# A minibinder against a YlxP-like protein

The binder covered a patch of strands and loops on a YlxP-like protein from the Terrabacteria group. This surface combined exposed leucine and proline side chains with a histidine, several polar or charged residues, and accessible backbone.

Target sequence: MIIGSCTIHLHIATAQSLKEKRQVLRSLIARIRNEFNVSVAEIDDQDRWQSARLGVAVVATDRVHAQRQLESVVHFIERQRPDCPLLTYEIEML

Starting binder, 64 residues: MDEYIVISLKELLKDGDFEPAGLLIKRRKISVETIEPILEDVIKSMEGKEAKEAIKEVRKILSQ

The two are predicted to dock like this:
């Protein structure tokens, strides 16, 4: 059993309030949950409207599958939310 | 698409978030030709010391 984790740092380009950020993130998180069998949540920067840090976790049979799933989530975010530019992401196998 | 990257870069530079700005520039391979007019626009709203710091930090990013 492999647990893969990914931390993702986004800039919320168009948000001008925490309320707008929350609406954007709720929509994005729901879309990720609908497309992938992963755990996802905002893990930091809850008090900042222009920054979002998401955590994603996946259970997989091996590292290659875990890596592929997490990379797919990252690419999905970039396609679904071009208004939330990806700044960086880091994948770790636990 | 690219319009949101410009918006993000402007906001990051205005807020003095130079490390995230550098990450964005590197990840999206934003050219000097694109960055220069953005920086000029951003520094118009800054005081002289703040503007000098922004110029210095952007030059540092571009030298990497």

All structures and binding outcomes described here came from computation, and none was measured.

At the start, the binder's first helix lay against target His11, Thr14, Gln50, Pro82, Asp83 and Pro85. The following loop reached target Arg48, and the second helix met target Glu78 and Leu86 through Tyr89. Each variant was made from the best design so far and compared with it, and only the substitutions of favored variants were carried forward.

## The first helix and its neighbors

The first variant changed methionine 1 to leucine, leucine 12 to glutamine and aspartate 17 to glutamine. It was disfavored by the calculation. Binder Leu12 had rested on target His11 and binder Asp17 had formed a salt bridge with target Arg48, while position 1 had no stable contact. Losing nonpolar packing or charge may have hurt, but the variant could not be placed reliably.

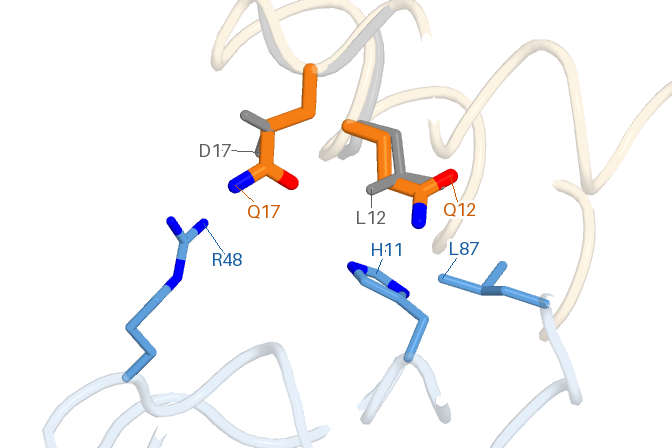
Leucine 12 to glutamine and aspartate 17 to glutamine are overlaid on the earlier pose, with old side chains gray, new ones orange, and target His11, Arg48 and Leu87 blue. In every panel, a dashed line is a polar contact in that particular model; some don't hold up in repeat predictions, and the text doesn't count them.

Changing serine 8 to asparagine, glutamate 11 to histidine and proline 20 to phenylalanine was also disfavored. Binder Ser8 and Glu11 had hydrogen-bonded to target His11 and Gln50, respectively, and binder Pro20 had grazed target Leu87. Bulkier replacements may have fitted poorly, though no dependable pose emerged to show it.

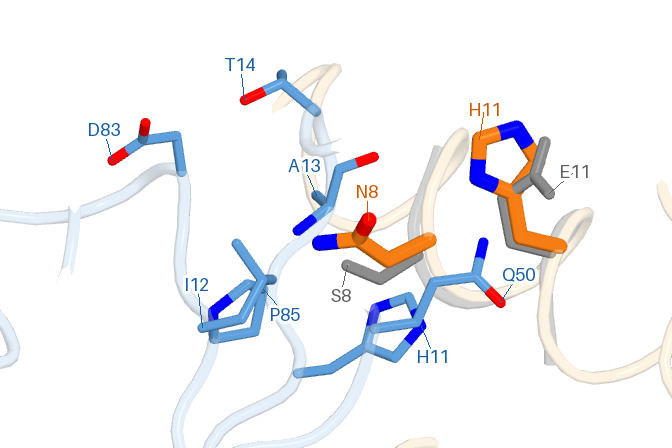
Serine 8 to asparagine and glutamate 11 to histidine are overlaid on the earlier pose near target His11, Ala13 and Gln50.

Aspartate 2 to asparagine, glutamate 11 to glutamine and leucine 12 to isoleucine were together favored by the calculation and carried forward. Binder Asn2 gained a hydrogen bond to the backbone of target Pro82. Binder Gln11 kept the bond to target Gln50, added one to the backbone of target Ala13, and joined binder Ile12 against target His11. Amides can donate hydrogen bonds where carboxylates cannot, which may explain the gain, although no substitution was isolated.

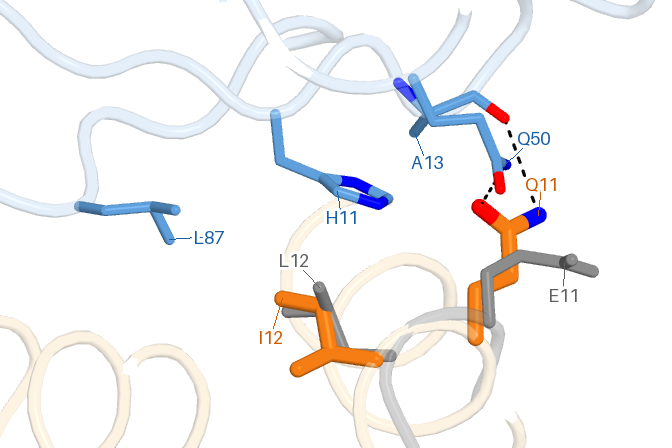
Glutamate 11 to glutamine and leucine 12 to isoleucine appear beside target His11, Ala13 and Gln50.

The next variant combined asparagine 2 to leucine, tyrosine 4 to isoleucine and isoleucine 5 to methionine. The calculation strongly disfavored it. Binder Tyr4 had spread across target Ala13, Thr14, Pro82 and Asp83, with binder Ile5 on target Pro85. The new placement was uncertain, but losing the broad ring or the hydrogen bond from binder Asn2 could have contributed.

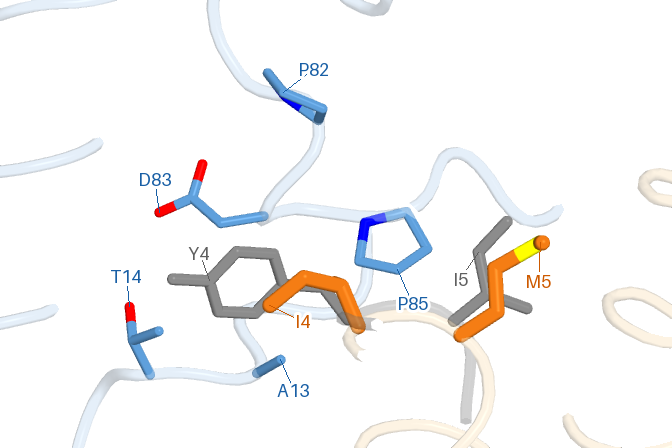
Tyrosine 4 to isoleucine and isoleucine 5 to methionine are shown with target Thr14, Pro82, Asp83 and Pro85.

## The second helix and the target strand

Proline 20 to aspartate, made alone, was favored and kept. Proline had only brushed target Leu87, whereas aspartate packed against it. Besides this closer fit, aspartate often suits the beginning of a helix, so it may have helped the binder's own structure.

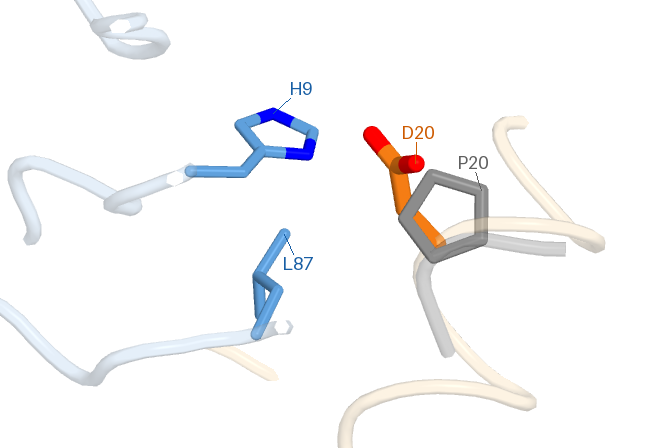
Proline 20 to aspartate is shown with target His9 and Leu87.

Aspartate 17 to glutamate, arginine 27 to glutamine and arginine 28 to glutamine came next. This variant was strongly favored by the calculation and became the best design so far. Binder Glu17 preserved the salt bridge to target Arg48, while the arginines' bridges to target Glu78 disappeared. Binder Gln27 lay against target Leu86 and Leu87, and binder Gln28 hydrogen-bonded to the backbone of target Leu86. Shorter, neutral side chains may have suited this stretch, and glutamate's longer reach may also have helped.

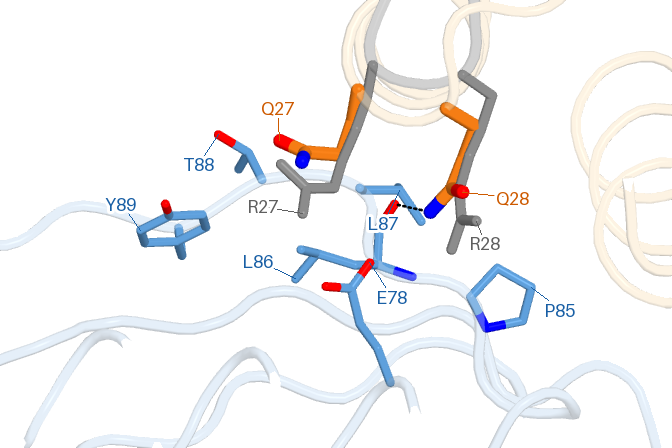
Arginine 27 to glutamine and arginine 28 to glutamine appear with target Glu78, Leu86, Leu87 and Tyr89.

## Around target His11 and Leu87

On its own, glutamine 11 to valine was strongly disfavored. The glutamine had touched target His11 and hydrogen-bonded to target Ala13 and Gln50. Valine is short and its side chain cannot form such bonds, which probably explains why no convincing pose was found.

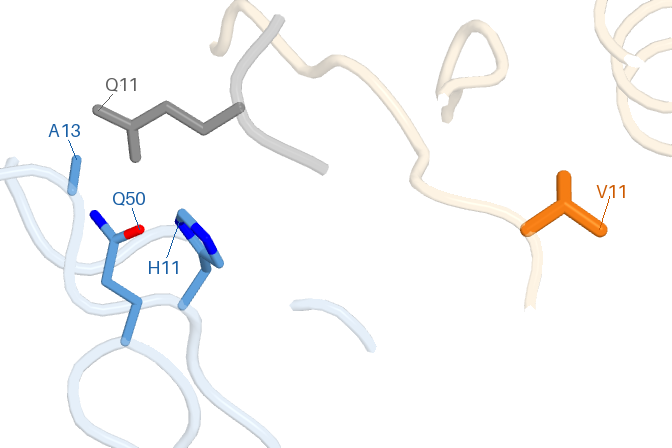
Glutamine 11 to valine is overlaid on the earlier pose beside target His11, Ala13 and Gln50.

A variant with asparagine 2 to glycine, leucine 23 to tyrosine and leucine 24 to valine was heavily disfavored by the calculation. Binder Asn2 had by then only skimmed target Pro82, but the leucines had covered target Leu87, with binder Leu23 also reaching target Thr88. Enlarging one and shrinking the other may have spoiled that fit, though the pose remained unresolved.

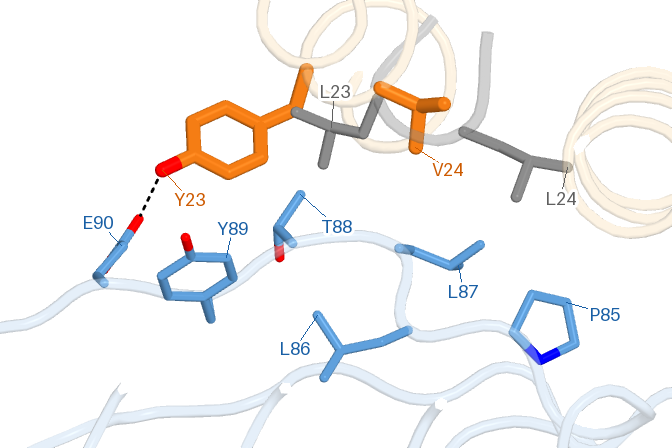
Leucine 23 to tyrosine and leucine 24 to valine are shown along target Pro85 through Glu90.

Aspartate 20 to tyrosine was tried singly, and the calculation strongly disfavored it. The ring still met target Leu87, reached target Ser51, and hydrogen-bonded to target His11 and the backbone of target Gln50. However, the binder shifted: its Tyr4 left target Pro82 and Asp83, and its Gln11 stopped packing against target His11. The local gains apparently came at the expense of the first helix.

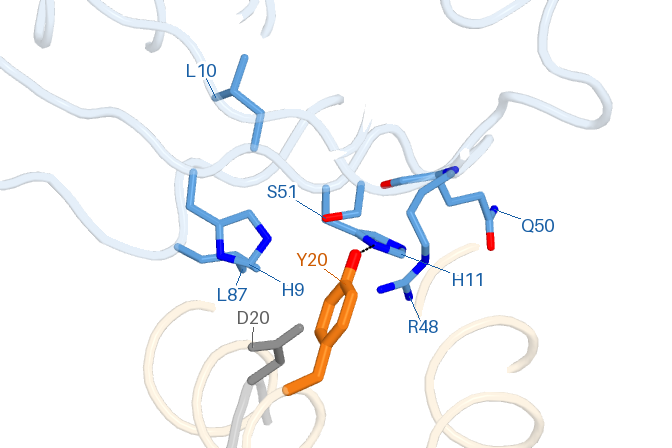
Aspartate 20 to tyrosine appears among target His11, Gln50, Ser51 and Leu87.

Isoleucine 12 to threonine was strongly disfavored as well. Isoleucine had packed against target His11, whereas the smaller, more polar threonine made only glancing contact with target His11 and Gln50. The binder moved and found other contacts, but its Tyr4 and Gln11 lost the same packing as in the previous variant. Nonpolar bulk here seemed to help seat the helix.

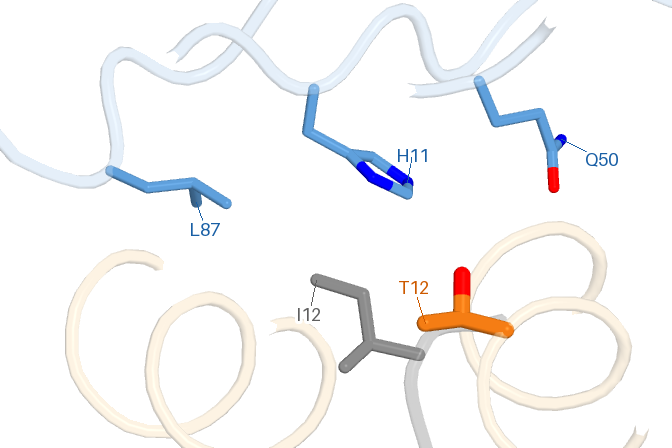
Isoleucine 12 to threonine is shown with target His11, Gln50 and Leu87.

Leucine 23 to threonine, glutamine 27 to methionine and glutamine 28 to isoleucine were disfavored by a wide margin. The original residues had lined target Leu86 through Thr88. No trustworthy pose resulted, but reduced packing at binder position 23 and the loss of hydrogen bonding at position 28 were plausible causes.

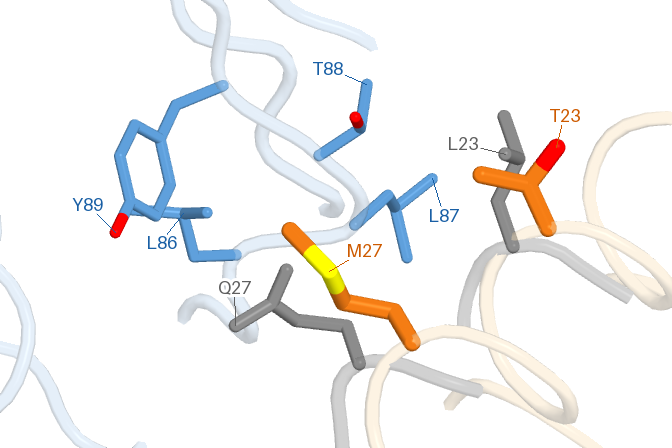
Glutamine 27 to methionine and leucine 23 to threonine appear beside target Leu86 through Tyr89.

## The connecting loop and its flanking helices

Another variant carried glutamate 17 to alanine, leucine 23 to lysine and leucine 24 to isoleucine. It was strongly disfavored by the calculation. The bridge to target Arg48 vanished and binder Lys23 scarcely reached target Thr88, although binder Ile24 packed against target Leu87 and Thr88. Binder Gln11 also lost its hydrogen bonds. New contacts, including a salt bridge from binder Asp20 to target Arg53, evidently did not compensate.

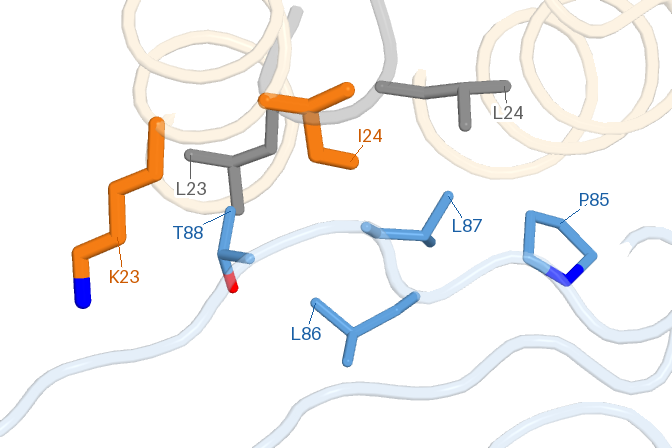
Leucine 24 to isoleucine and leucine 23 to lysine are shown with target Pro85 through Thr88.

With glutamate 17 to valine, leucine 24 to phenylalanine and glutamine 27 to histidine, the design was again strongly disfavored. Binder Val17 met target His11 instead of Arg48, and the new rings at positions 24 and 27 added contact with target Pro85 and Tyr89, respectively. The binder shifted, pulling its Tyr4 off target Thr14 and Asp83 and its Ile5 off target Pro85, which may have outweighed those additions.

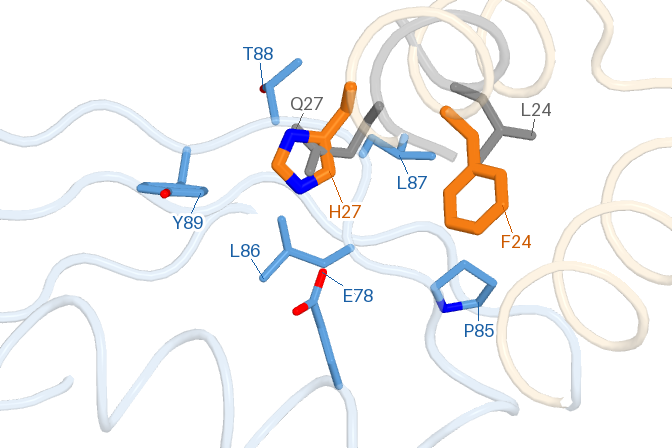
Glutamine 27 to histidine and leucine 24 to phenylalanine appear with target Pro85, Leu87 and Tyr89.

Glutamate 17 to aspartate, aspartate 20 to glycine and glutamine 27 to arginine made a variant that the calculation disfavored. Binder Arg27 regained its bridge to target Glu78, but binder Asp17 had no lasting contact and binder Gly20 hardly met target Leu87. Aspartate had reached target Arg48 in earlier designs, so its shorter length was not a complete explanation.

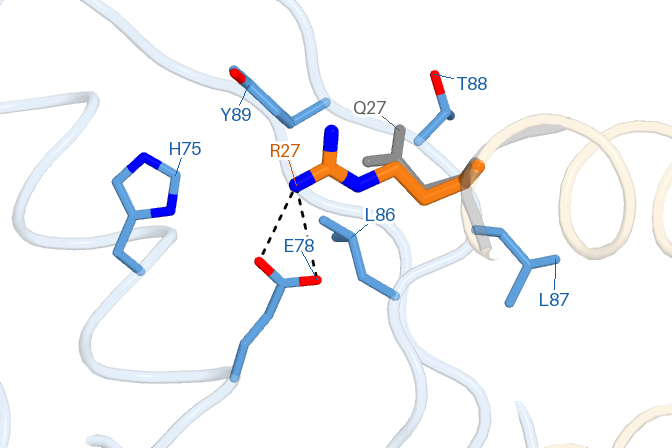
Glutamine 27 to arginine is shown near target Glu78, Leu86 and Leu87.

The combination of aspartate 20 to proline, isoleucine 35 to leucine and isoleucine 38 to valine was disfavored. Proline again only grazed target Leu87, and binder Leu23 lost contact with target Thr88. This agreed with the earlier preference for aspartate, although the other substitutions, in the third helix and without stable target contacts, could have acted through the fold.

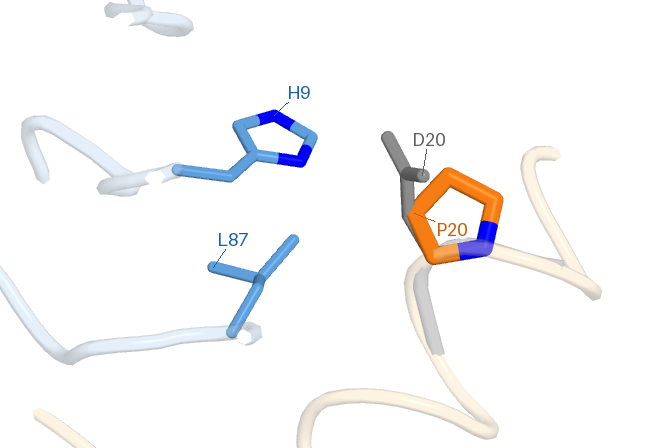
Aspartate 20 to proline appears beside target His9 and Leu87.

## The outer parts of the interface

Tyrosine 4 to leucine, glutamate 17 to glutamine and glutamine 27 to isoleucine were strongly disfavored by the calculation. They removed the ring that spanned the target's loops, the charge facing target Arg48 and the amide beside target Leu86 and Leu87. Any of these could have mattered, and the binder could not be positioned with confidence.

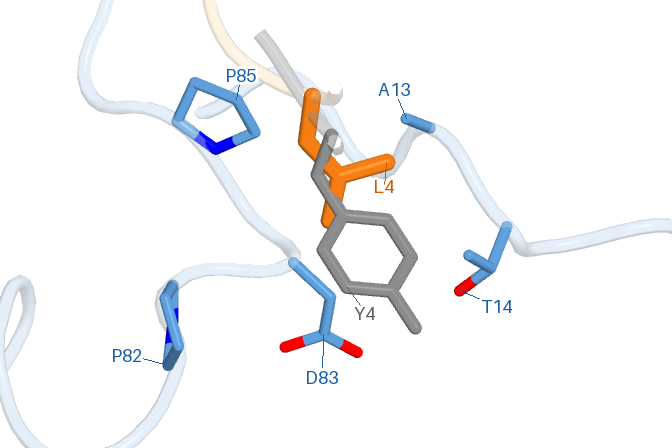
Tyrosine 4 to leucine is shown with target Ala13, Thr14, Pro82 and Asp83.

A further variant joined tyrosine 4 to tryptophan, glutamine 11 to lysine and glutamate 17 to lysine. The calculation disfavored it. Tryptophan retained the tyrosine's contacts, suggesting that another aromatic ring could fit. Binder Lys11 still engaged target His11 and Ala13 but lost target Gln50, while binder Lys17 put a positive charge near target Arg48, probably replacing attraction with repulsion.

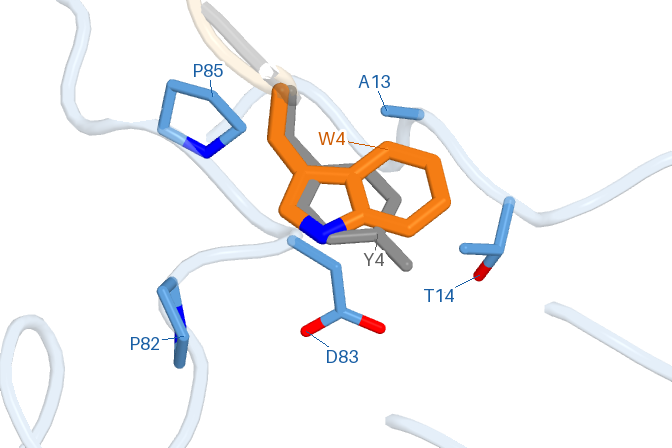
Tyrosine 4 to tryptophan appears with target Ala13, Thr14, Pro82 and Asp83.

Changing isoleucine 5 to valine, glutamine 27 to arginine and glutamine 28 to arginine was strongly disfavored. Binder Val5 stayed on target Pro85. Binder Arg27 bridged to target Glu78 and traded target Leu87 for Tyr89, while binder Arg28 lost the backbone bond to target Leu86 and found no steady partner. This supported the value of the glutamine pair, though valine may have shared in the cost.

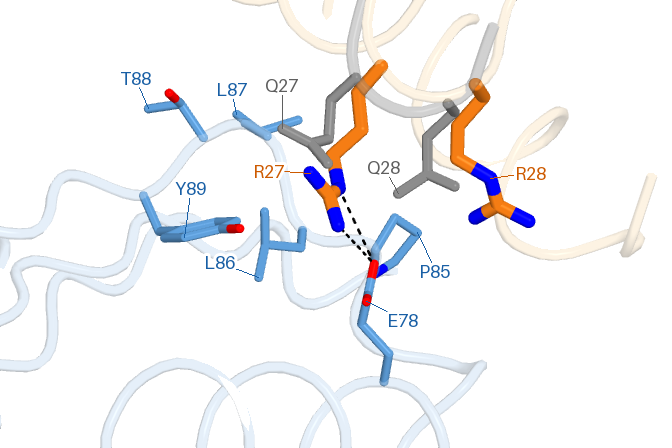
Glutamine 27 to arginine and glutamine 28 to arginine are shown with target Glu78, Leu86, Leu87 and Tyr89.

## The whole interface

The best design overall carried aspartate 2 to asparagine, glutamate 11 to glutamine, leucine 12 to isoleucine, aspartate 17 to glutamate, proline 20 to aspartate, and arginines 27 and 28 to glutamine. It was strongly favored over the start, and its interface was predicted with confidence.

Final binder: MNEYIVISLKQILKDGEFEDAGLLIKQQKISVETIEPILEDVIKSMEGKEAKEAIKEVRKILSQ

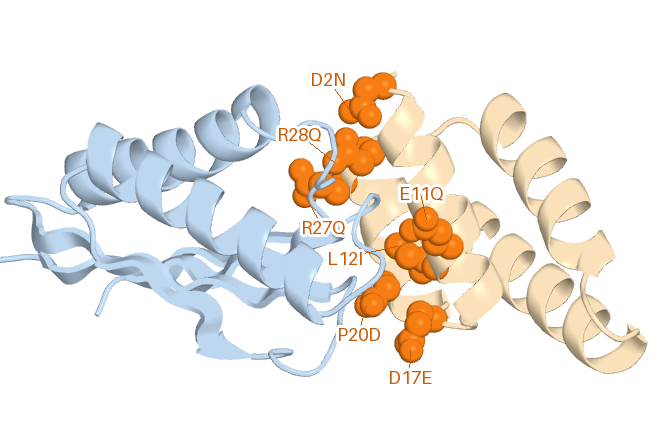
The final complex shows the target in pale blue and the binder in pale orange, with side chains that differ from the start as orange spheres.

On the binder's first helix, the predictions favored a hydrogen-bonding glutamine at position 11, reaching target Ala13 and Gln50, and nonpolar bulk at 12 against target His11. The favored designs also kept an aromatic ring at 4, isoleucine at 5 and serine at 8, though none was tested alone. Further along, the predictions favored an acidic residue at 17 facing target Arg48, aspartate at 20 and leucines at 23 and 24 around target Leu87, and glutamines at 27 and 28 beside target Leu86. Of these, only position 20 was varied by itself.

The predictions argued against shrinking binder positions 11 or 12, placing large rings at 20, 23 or 24, and removing or reversing the charge at 17. They also disfavored variants that restored a salt bridge to target Glu78 while losing other contacts, or that gained contacts while displacing the first helix.